# Designing a minibinder against a bacterial NUDIX domain-containing protein

Target sequence: MECKEHLGVYGVNIFNDKLLCIKKTQGPYQYRYDLPGGSQKIGEGLIKTLKREILEETGYFVLEYKNSRAYDFLIFSDDFKGCIHHLAIIYDVTLDENKRKDILELVHDGKNDSEGAVWVEFSEFTLENASPLILKIKDEFYNTENLLETKIYEKWNINKN

Starting binder: SKEARTKELIREALDMPENPKLDQRAEELARKAYRAMDEGEDLDPVIAELEQVLADYEEEAAQ

Predicted starting complex, target first:
Amino acid sequence: MECKEHLGVYGVNIFNDKLLCIKKTQGPYQYRYDLPGGSQKIGEGLIKTLKREILEETGYFVLEYKNSRAYDFLIFSDDFKGCIHHLAIIYDVTLDENKRKDILELVHDGKNDSEGAVWVEFSEFTLENASPLILKIKDEFYNTENLLETKIYEKWNINKN
Amino acid sequence: SKEARTKELIREALDMPENPKLDQRAEELARKAYRAMDEGEDLDPVIAELEQVLADYEEEAAQ
């Protein structure tokens, strides 16, 4: 069985016990909440990736970033062959809350994979409405055991709506 | 429109290869541009600065 690797850089912003999320529109996590972030461009550093992806997906400028950490996930599903090995580098971020921008025009080239940004209460996240990244951050928030170990989803269900 | 041009220039600048000095300048200009758009200010100065930073990126990439 062959796994396809995906490395992304993501931001965590928590305000009033709500997590900043985007809503995915396509991919294995489609129609679920996910963290803002994405892949590095060739030759792009982690911090530049973090700032660029958050601005593009949420319209917010990143002011501060700290507490870098890495998690990974193995995703198996009846909906695709092989597995996805998702590696995530995550930063806690603060945002310039007075500078929300119309970011949809910056990324609107026919391949927009999100529906904008929302803050969501941690109690609302479920296996059905949240990506593995969101569920990991929920685990962080509630101090769940075995946080650092690779999370394996043996039968991931891709949402259809 | 000048707003559409400004947003296009911001996207181009933020998509440039890693260059710490120019990246800092590009971020400062992007913030300035969005503030000017929010406050209805003249965009010509920030458009000129964005065009210059893109030219600087290209010049350094050619070296």

All structures and binding changes here are computed by a model, not measured.

## Round 1

Problem: Lys7 sits in helix 1 of a starting binder with no reliable pose. What does p.Lys7Asn do?

Solution: Predicted binding is greatly improved, and this design becomes the template, the running best on which replacements are made. Asn7 only grazes target Lys99 and Asp102, too little to explain the gain. Removing a positive charge near Lys99 may help.

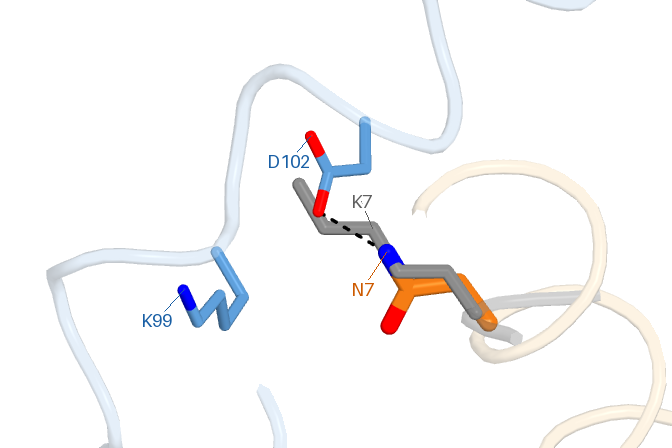
The p.Lys7Asn site with the old binder laid onto the new pose, showing the old side chain in gray, the new in orange, and target Lys99 and Asp102 in blue. Throughout, dashed lines are the polar contacts of just the one model drawn; the discussion ignores those that don't recur across predictions.

## Round 2

Problem: In helix 2, binder Glu27 forms a salt bridge with target Lys51 and rests against Phe61. How does p.Glu27Ser fare?

Solution: It underperforms badly in silico and is dropped. The model no longer places the binder reliably, probably because serine lacks both the charge and the reach for these contacts.

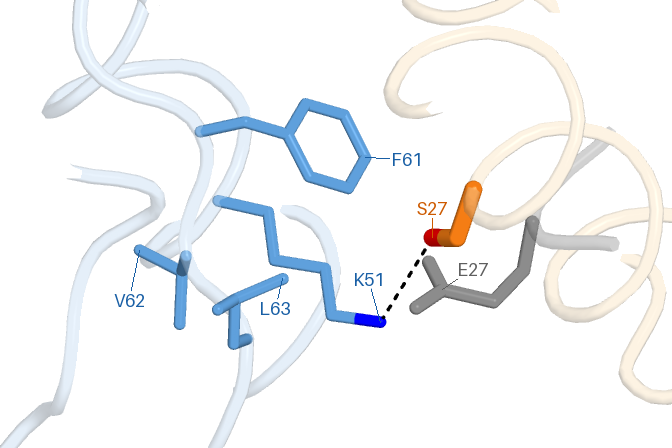
The p.Glu27Ser site beside target Lys51, Phe61, Val62 and Leu63.

## Round 3

Problem: Arg11, in binder helix 1, leans on target Ile103. What follows from p.Arg11Leu?

Solution: Predicted binding improves sharply, giving a new template. Leu11 nestles against target Leu55, Ile103 and Leu106, a hydrophobic patch that likely suits it better than a charged residue. Binder Asn7 now also meets Ile103, and Tyr34 meets target Arg100.

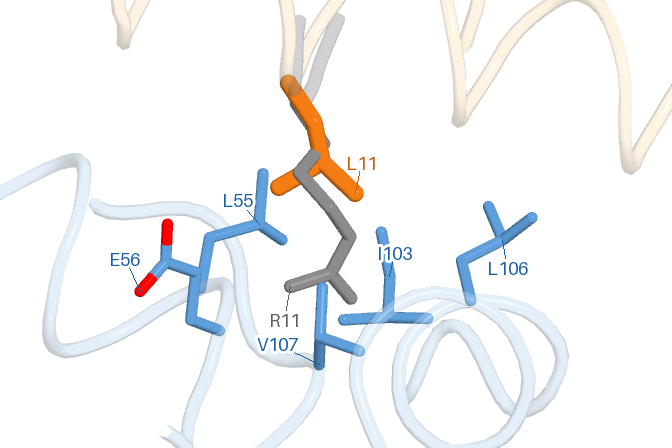
The p.Arg11Leu site among target Leu55, Glu56, Ile103, Leu106 and Val107.

## Round 4

Problem: The backbone of Ala13, in binder helix 1, hydrogen-bonds to target Lys48. Does p.Ala13Ser matter?

Solution: It is expected to reduce affinity greatly, so alanine stays. Ser13 merely brushes Lys48. Serine favors helices less than alanine and may shift the backbone out of bonding position.

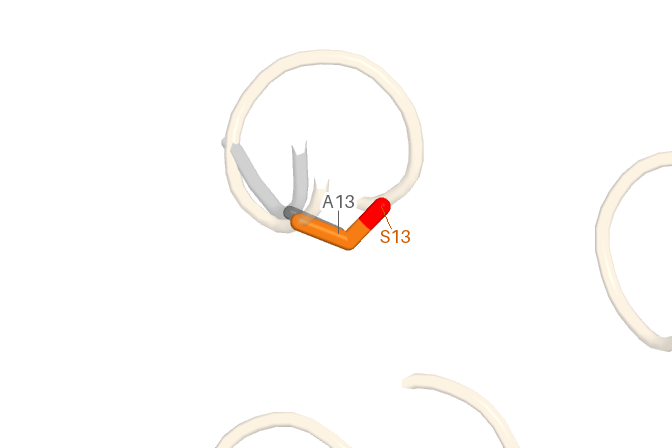
The p.Ala13Ser site, with no target residue close enough to draw.

## Round 5

Problem: Binder Leu11 contacts target Leu55, Ile103 and Leu106. What happens with p.Leu11Lys?

Solution: Predicted binding is reduced, and the template stands. Lys11 lies against target Glu56 and Val107 instead, suggesting that its charged tip draws it away from the center of the hydrophobic patch.

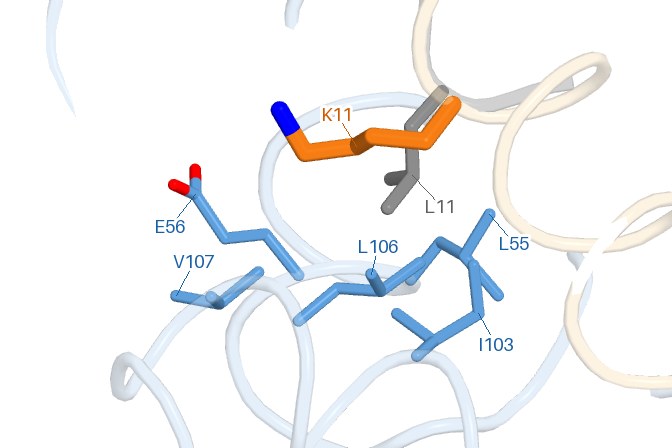
The p.Leu11Lys site with target Leu55, Glu56, Ile103, Leu106 and Val107.

## Round 6

Problem: Binder Glu27 pairs with target Lys51 and touches Phe61. What is the effect of p.Glu27Lys?

Solution: Predicted binding falls steeply, and Glu27 is retained. No dependable pose emerges. Like serine, lysine forfeits the salt bridge, and it probably repels Lys51 too.

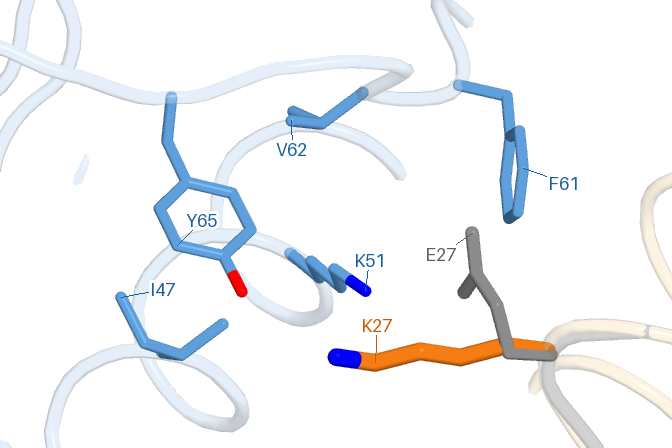
The p.Glu27Lys variant laid onto the template's pose, near target Ile47, Lys51, Phe61, Val62 and Tyr65.

## Round 7

Problem: Tyr34, in binder helix 2, lies against target Phe61 and Arg100. How does p.Tyr34Lys compare?

Solution: It heavily underperforms the template in silico and is discarded. Its placement becomes uncertain, plausibly because a flat ring gives way to a flexible chain with a positive charge near Arg100.

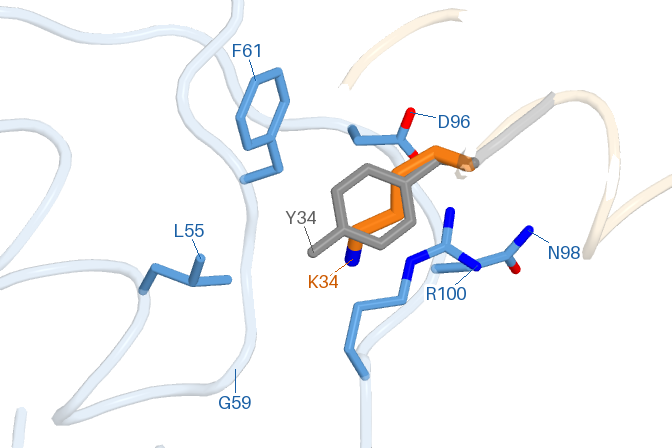
The p.Tyr34Lys variant laid onto the template's pose, near target Leu55, Gly59, Phe61, Asp96, Asn98 and Arg100.

## Round 8

Problem: Binder Asn7 touches target Ile103. What does p.Asn7Asp bring?

Solution: A large drop in affinity is predicted, so Asn7 remains. Asp7 gains a salt bridge with target Arg100, but binder Leu11 loses target Leu55, and binder Asp38 loses its hydrogen bond to target Asn98. The new pairing may pull the interface out of register.

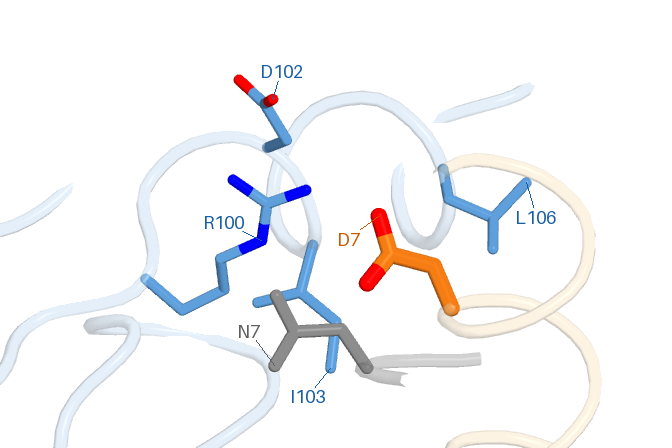
The p.Asn7Asp site beside target Arg100, Asp102, Ile103 and Leu106.

## Round 9

Problem: Thr6, in binder helix 1, has no consistent contact with the target. Does p.Thr6Val make a difference?

Solution: It outperforms the template in silico and takes its place. Val6 makes no lasting contact either, so the interface does not explain the gain. An effect on the binder's own fold is possible.

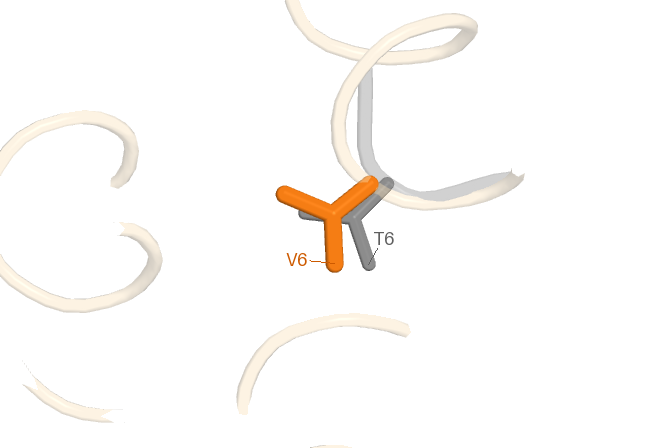
The p.Thr6Val site, with no target residue near enough to show.

## Round 10

Problem: Arg31, in binder helix 2, rests on target Leu63 and hydrogen-bonds to its backbone. What comes of p.Arg31Trp?

Solution: Predicted binding is much reduced, and arginine is kept. The model finds no trustworthy pose. A rigid indole probably cannot reach the target strand's backbone as arginine's long, flexible side chain does.

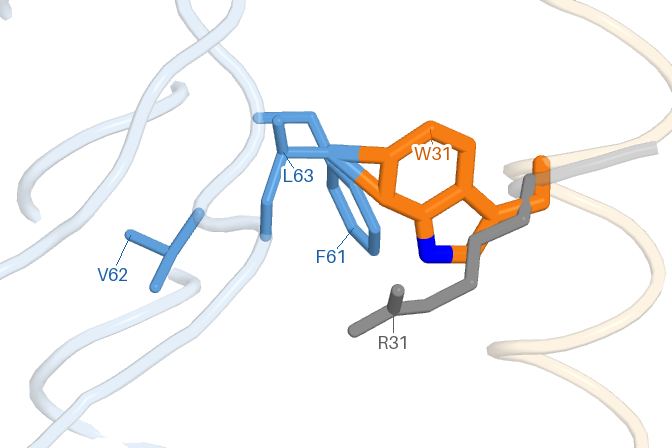
The p.Arg31Trp site next to target Phe61, Val62 and Leu63.

## Round 11

Problem: Glu28, in binder helix 2, makes no regular target contact. What does p.Glu28Ala change?

Solution: It is expected to reduce affinity substantially and is set aside. Ala28 also stays clear of the target, yet binder Tyr34 and Asp38 both lose target Arg100 while new contacts appear along helix 1. The effect seems indirect, and its cause is unclear.

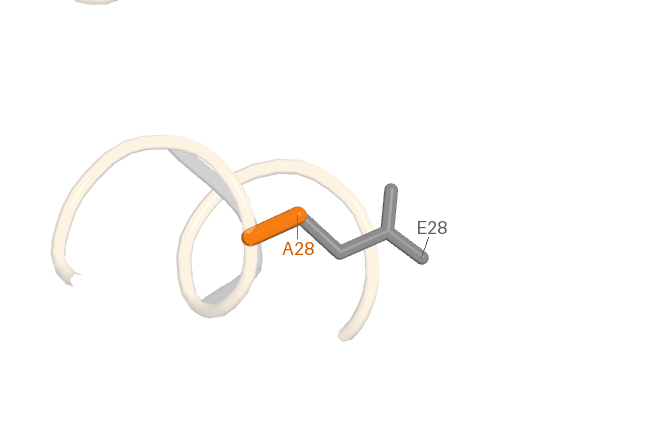
The p.Glu28Ala site, with no target residue in drawing range.

## Round 12

Problem: Ala36, in binder helix 2, has no stable contact with the target. How does p.Ala36Leu do?

Solution: Predicted binding is essentially unchanged, and the template keeps alanine. Leu36 does not engage the target either, so its extra bulk apparently adds nothing.

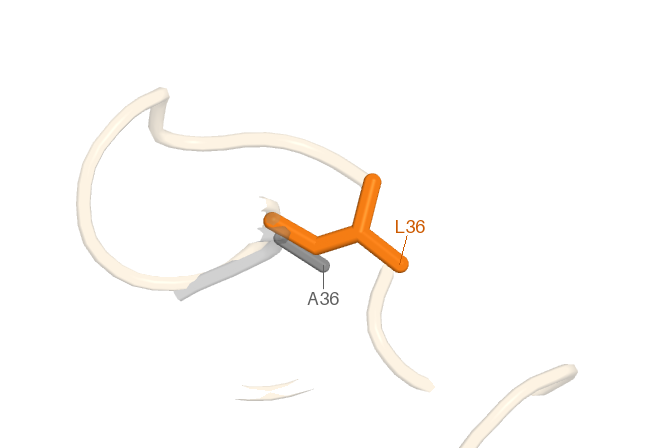
The p.Ala36Leu site, with no target residue close enough to appear.

## Round 13

Problem: Leu14, in binder helix 1, sits against target Lys51 and Arg52. What results from p.Leu14Arg?

Solution: The variant underperforms severely in silico and is not kept. It has no reliable pose. Leucine can pack along the hydrocarbon stems of these basic residues, whereas arginine is likely repelled by their charges.

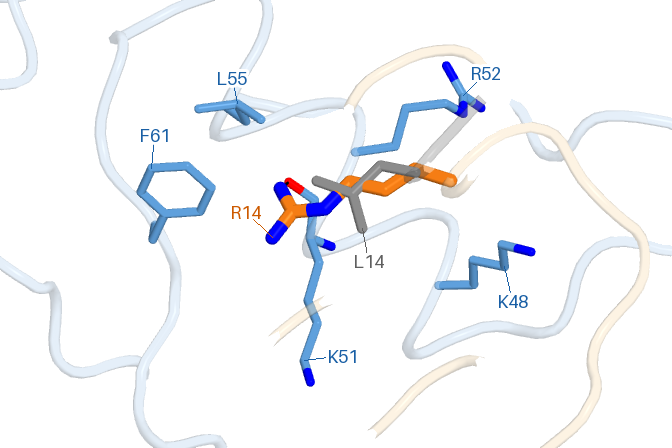
The p.Leu14Arg site among target Lys48, Lys51, Arg52, Leu55 and Phe61.

## Round 14

Problem: Binder Tyr34 contacts target Phe61 and Arg100. Where does p.Tyr34Trp lead?

Solution: Predicted binding is reduced, though less than with lysine, and tyrosine stays. Trp34 keeps both contacts and adds target Leu55 and Ile103. However, binder Leu11, Leu14 and Ala30 lose target Leu55, Lys51 and Phe61, respectively. The larger ring seems to crowd out its neighbors.

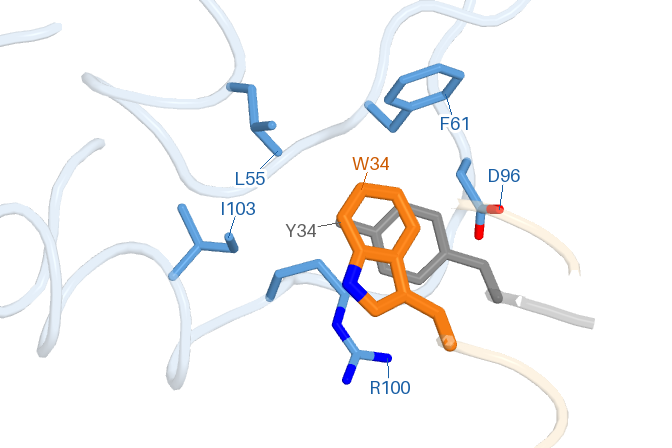
The p.Tyr34Trp site with target Leu55, Phe61, Asp96, Arg100 and Ile103.

## Round 15

Problem: Binder Leu11 now touches target Leu55, Ile103, Leu106 and Val107. What about p.Leu11Val?

Solution: Expected affinity falls a long way, so leucine remains. Val11 reaches only Ile103 and Val107, while binder Tyr34 and Asp38 lose target Arg100. Being hydrophobic is apparently not enough, as the patch also seems to need leucine's length and shape.

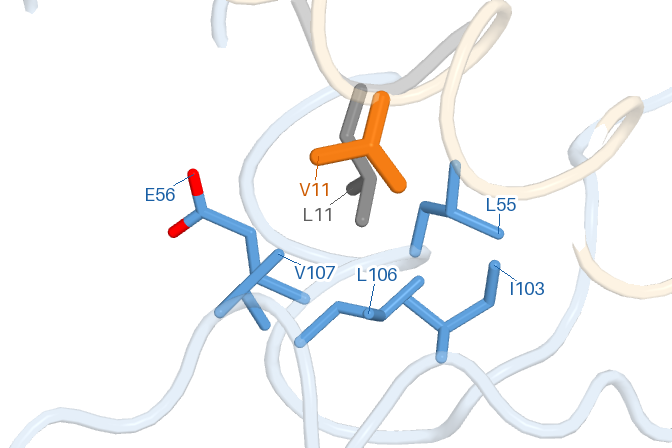
The p.Leu11Val site facing target Leu55, Glu56, Ile103, Leu106 and Val107.

## Round 16

Problem: Met16, in a binder loop, hydrogen-bonds to target Lys48 through its backbone. What does p.Met16Leu do?

Solution: Predicted binding stays about level, and the template is left alone. Leu16 makes the same bond, which probably depends little on the side chain.

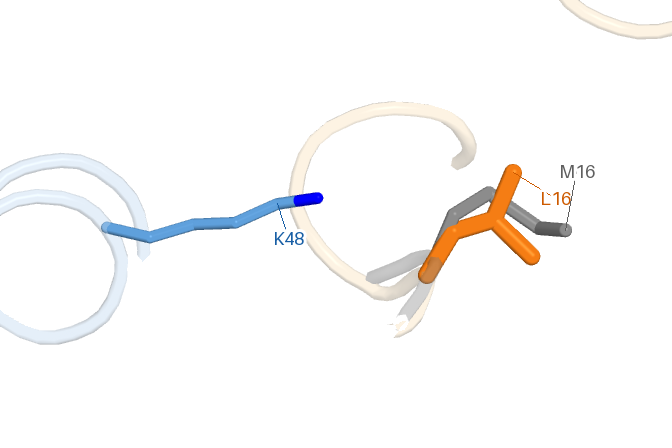
The p.Met16Leu site beside target Lys48.

## The final design

The best design carries p.Thr6Val/p.Lys7Asn/p.Arg11Leu. It far outperforms the starting binder in silico and has a confidently predicted interface.

Final binder: SKEARVNELILEALDMPENPKLDQRAEELARKAYRAMDEGEDLDPVIAELEQVLADYEEEAAQ

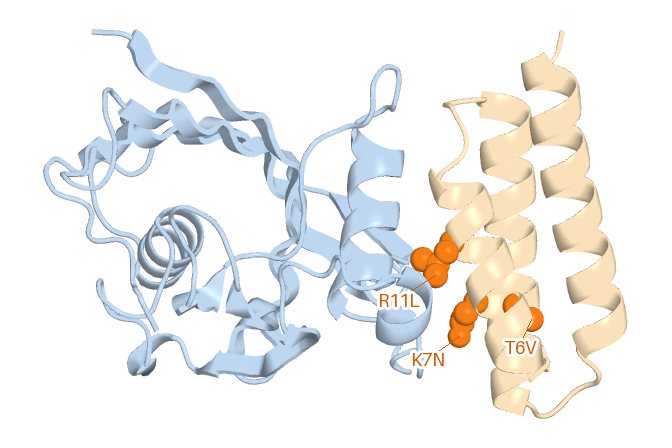
The final complex, with the target in pale blue, the binder in pale orange and the changed side chains as orange spheres.

## What this target wants

On binder helix 1, the predictions favor leucine at 11 to fill the target's Leu55, Ile103, Leu106 and Val107 patch, and leucine at 14 against target Lys51 and Arg52. Neutral asparagine beats either charged residue tried at 7. Alanine is preferred at 13, whose backbone joins those of binder Met16 and Pro17 in holding target Lys48.

On helix 2, they favor glutamate at 27 for target Lys51, arginine at 31 for the target's Leu63 backbone, and tyrosine at 34 against target Phe61 and Arg100. Binder Asp15, Asp23 and Asp38 form modelled salt bridges with target Lys41, Lys48 and Arg100, respectively, though none was varied. Away from the interface, binder Val6 and Glu28 are preferred for unclear reasons.

The predictions argue against positive charge at binder positions 11, 14, 27 and 34, shorter side chains at 11 and 27, and tryptophan at 31 or 34. They also disfavor gaining a contact at the expense of neighboring ones.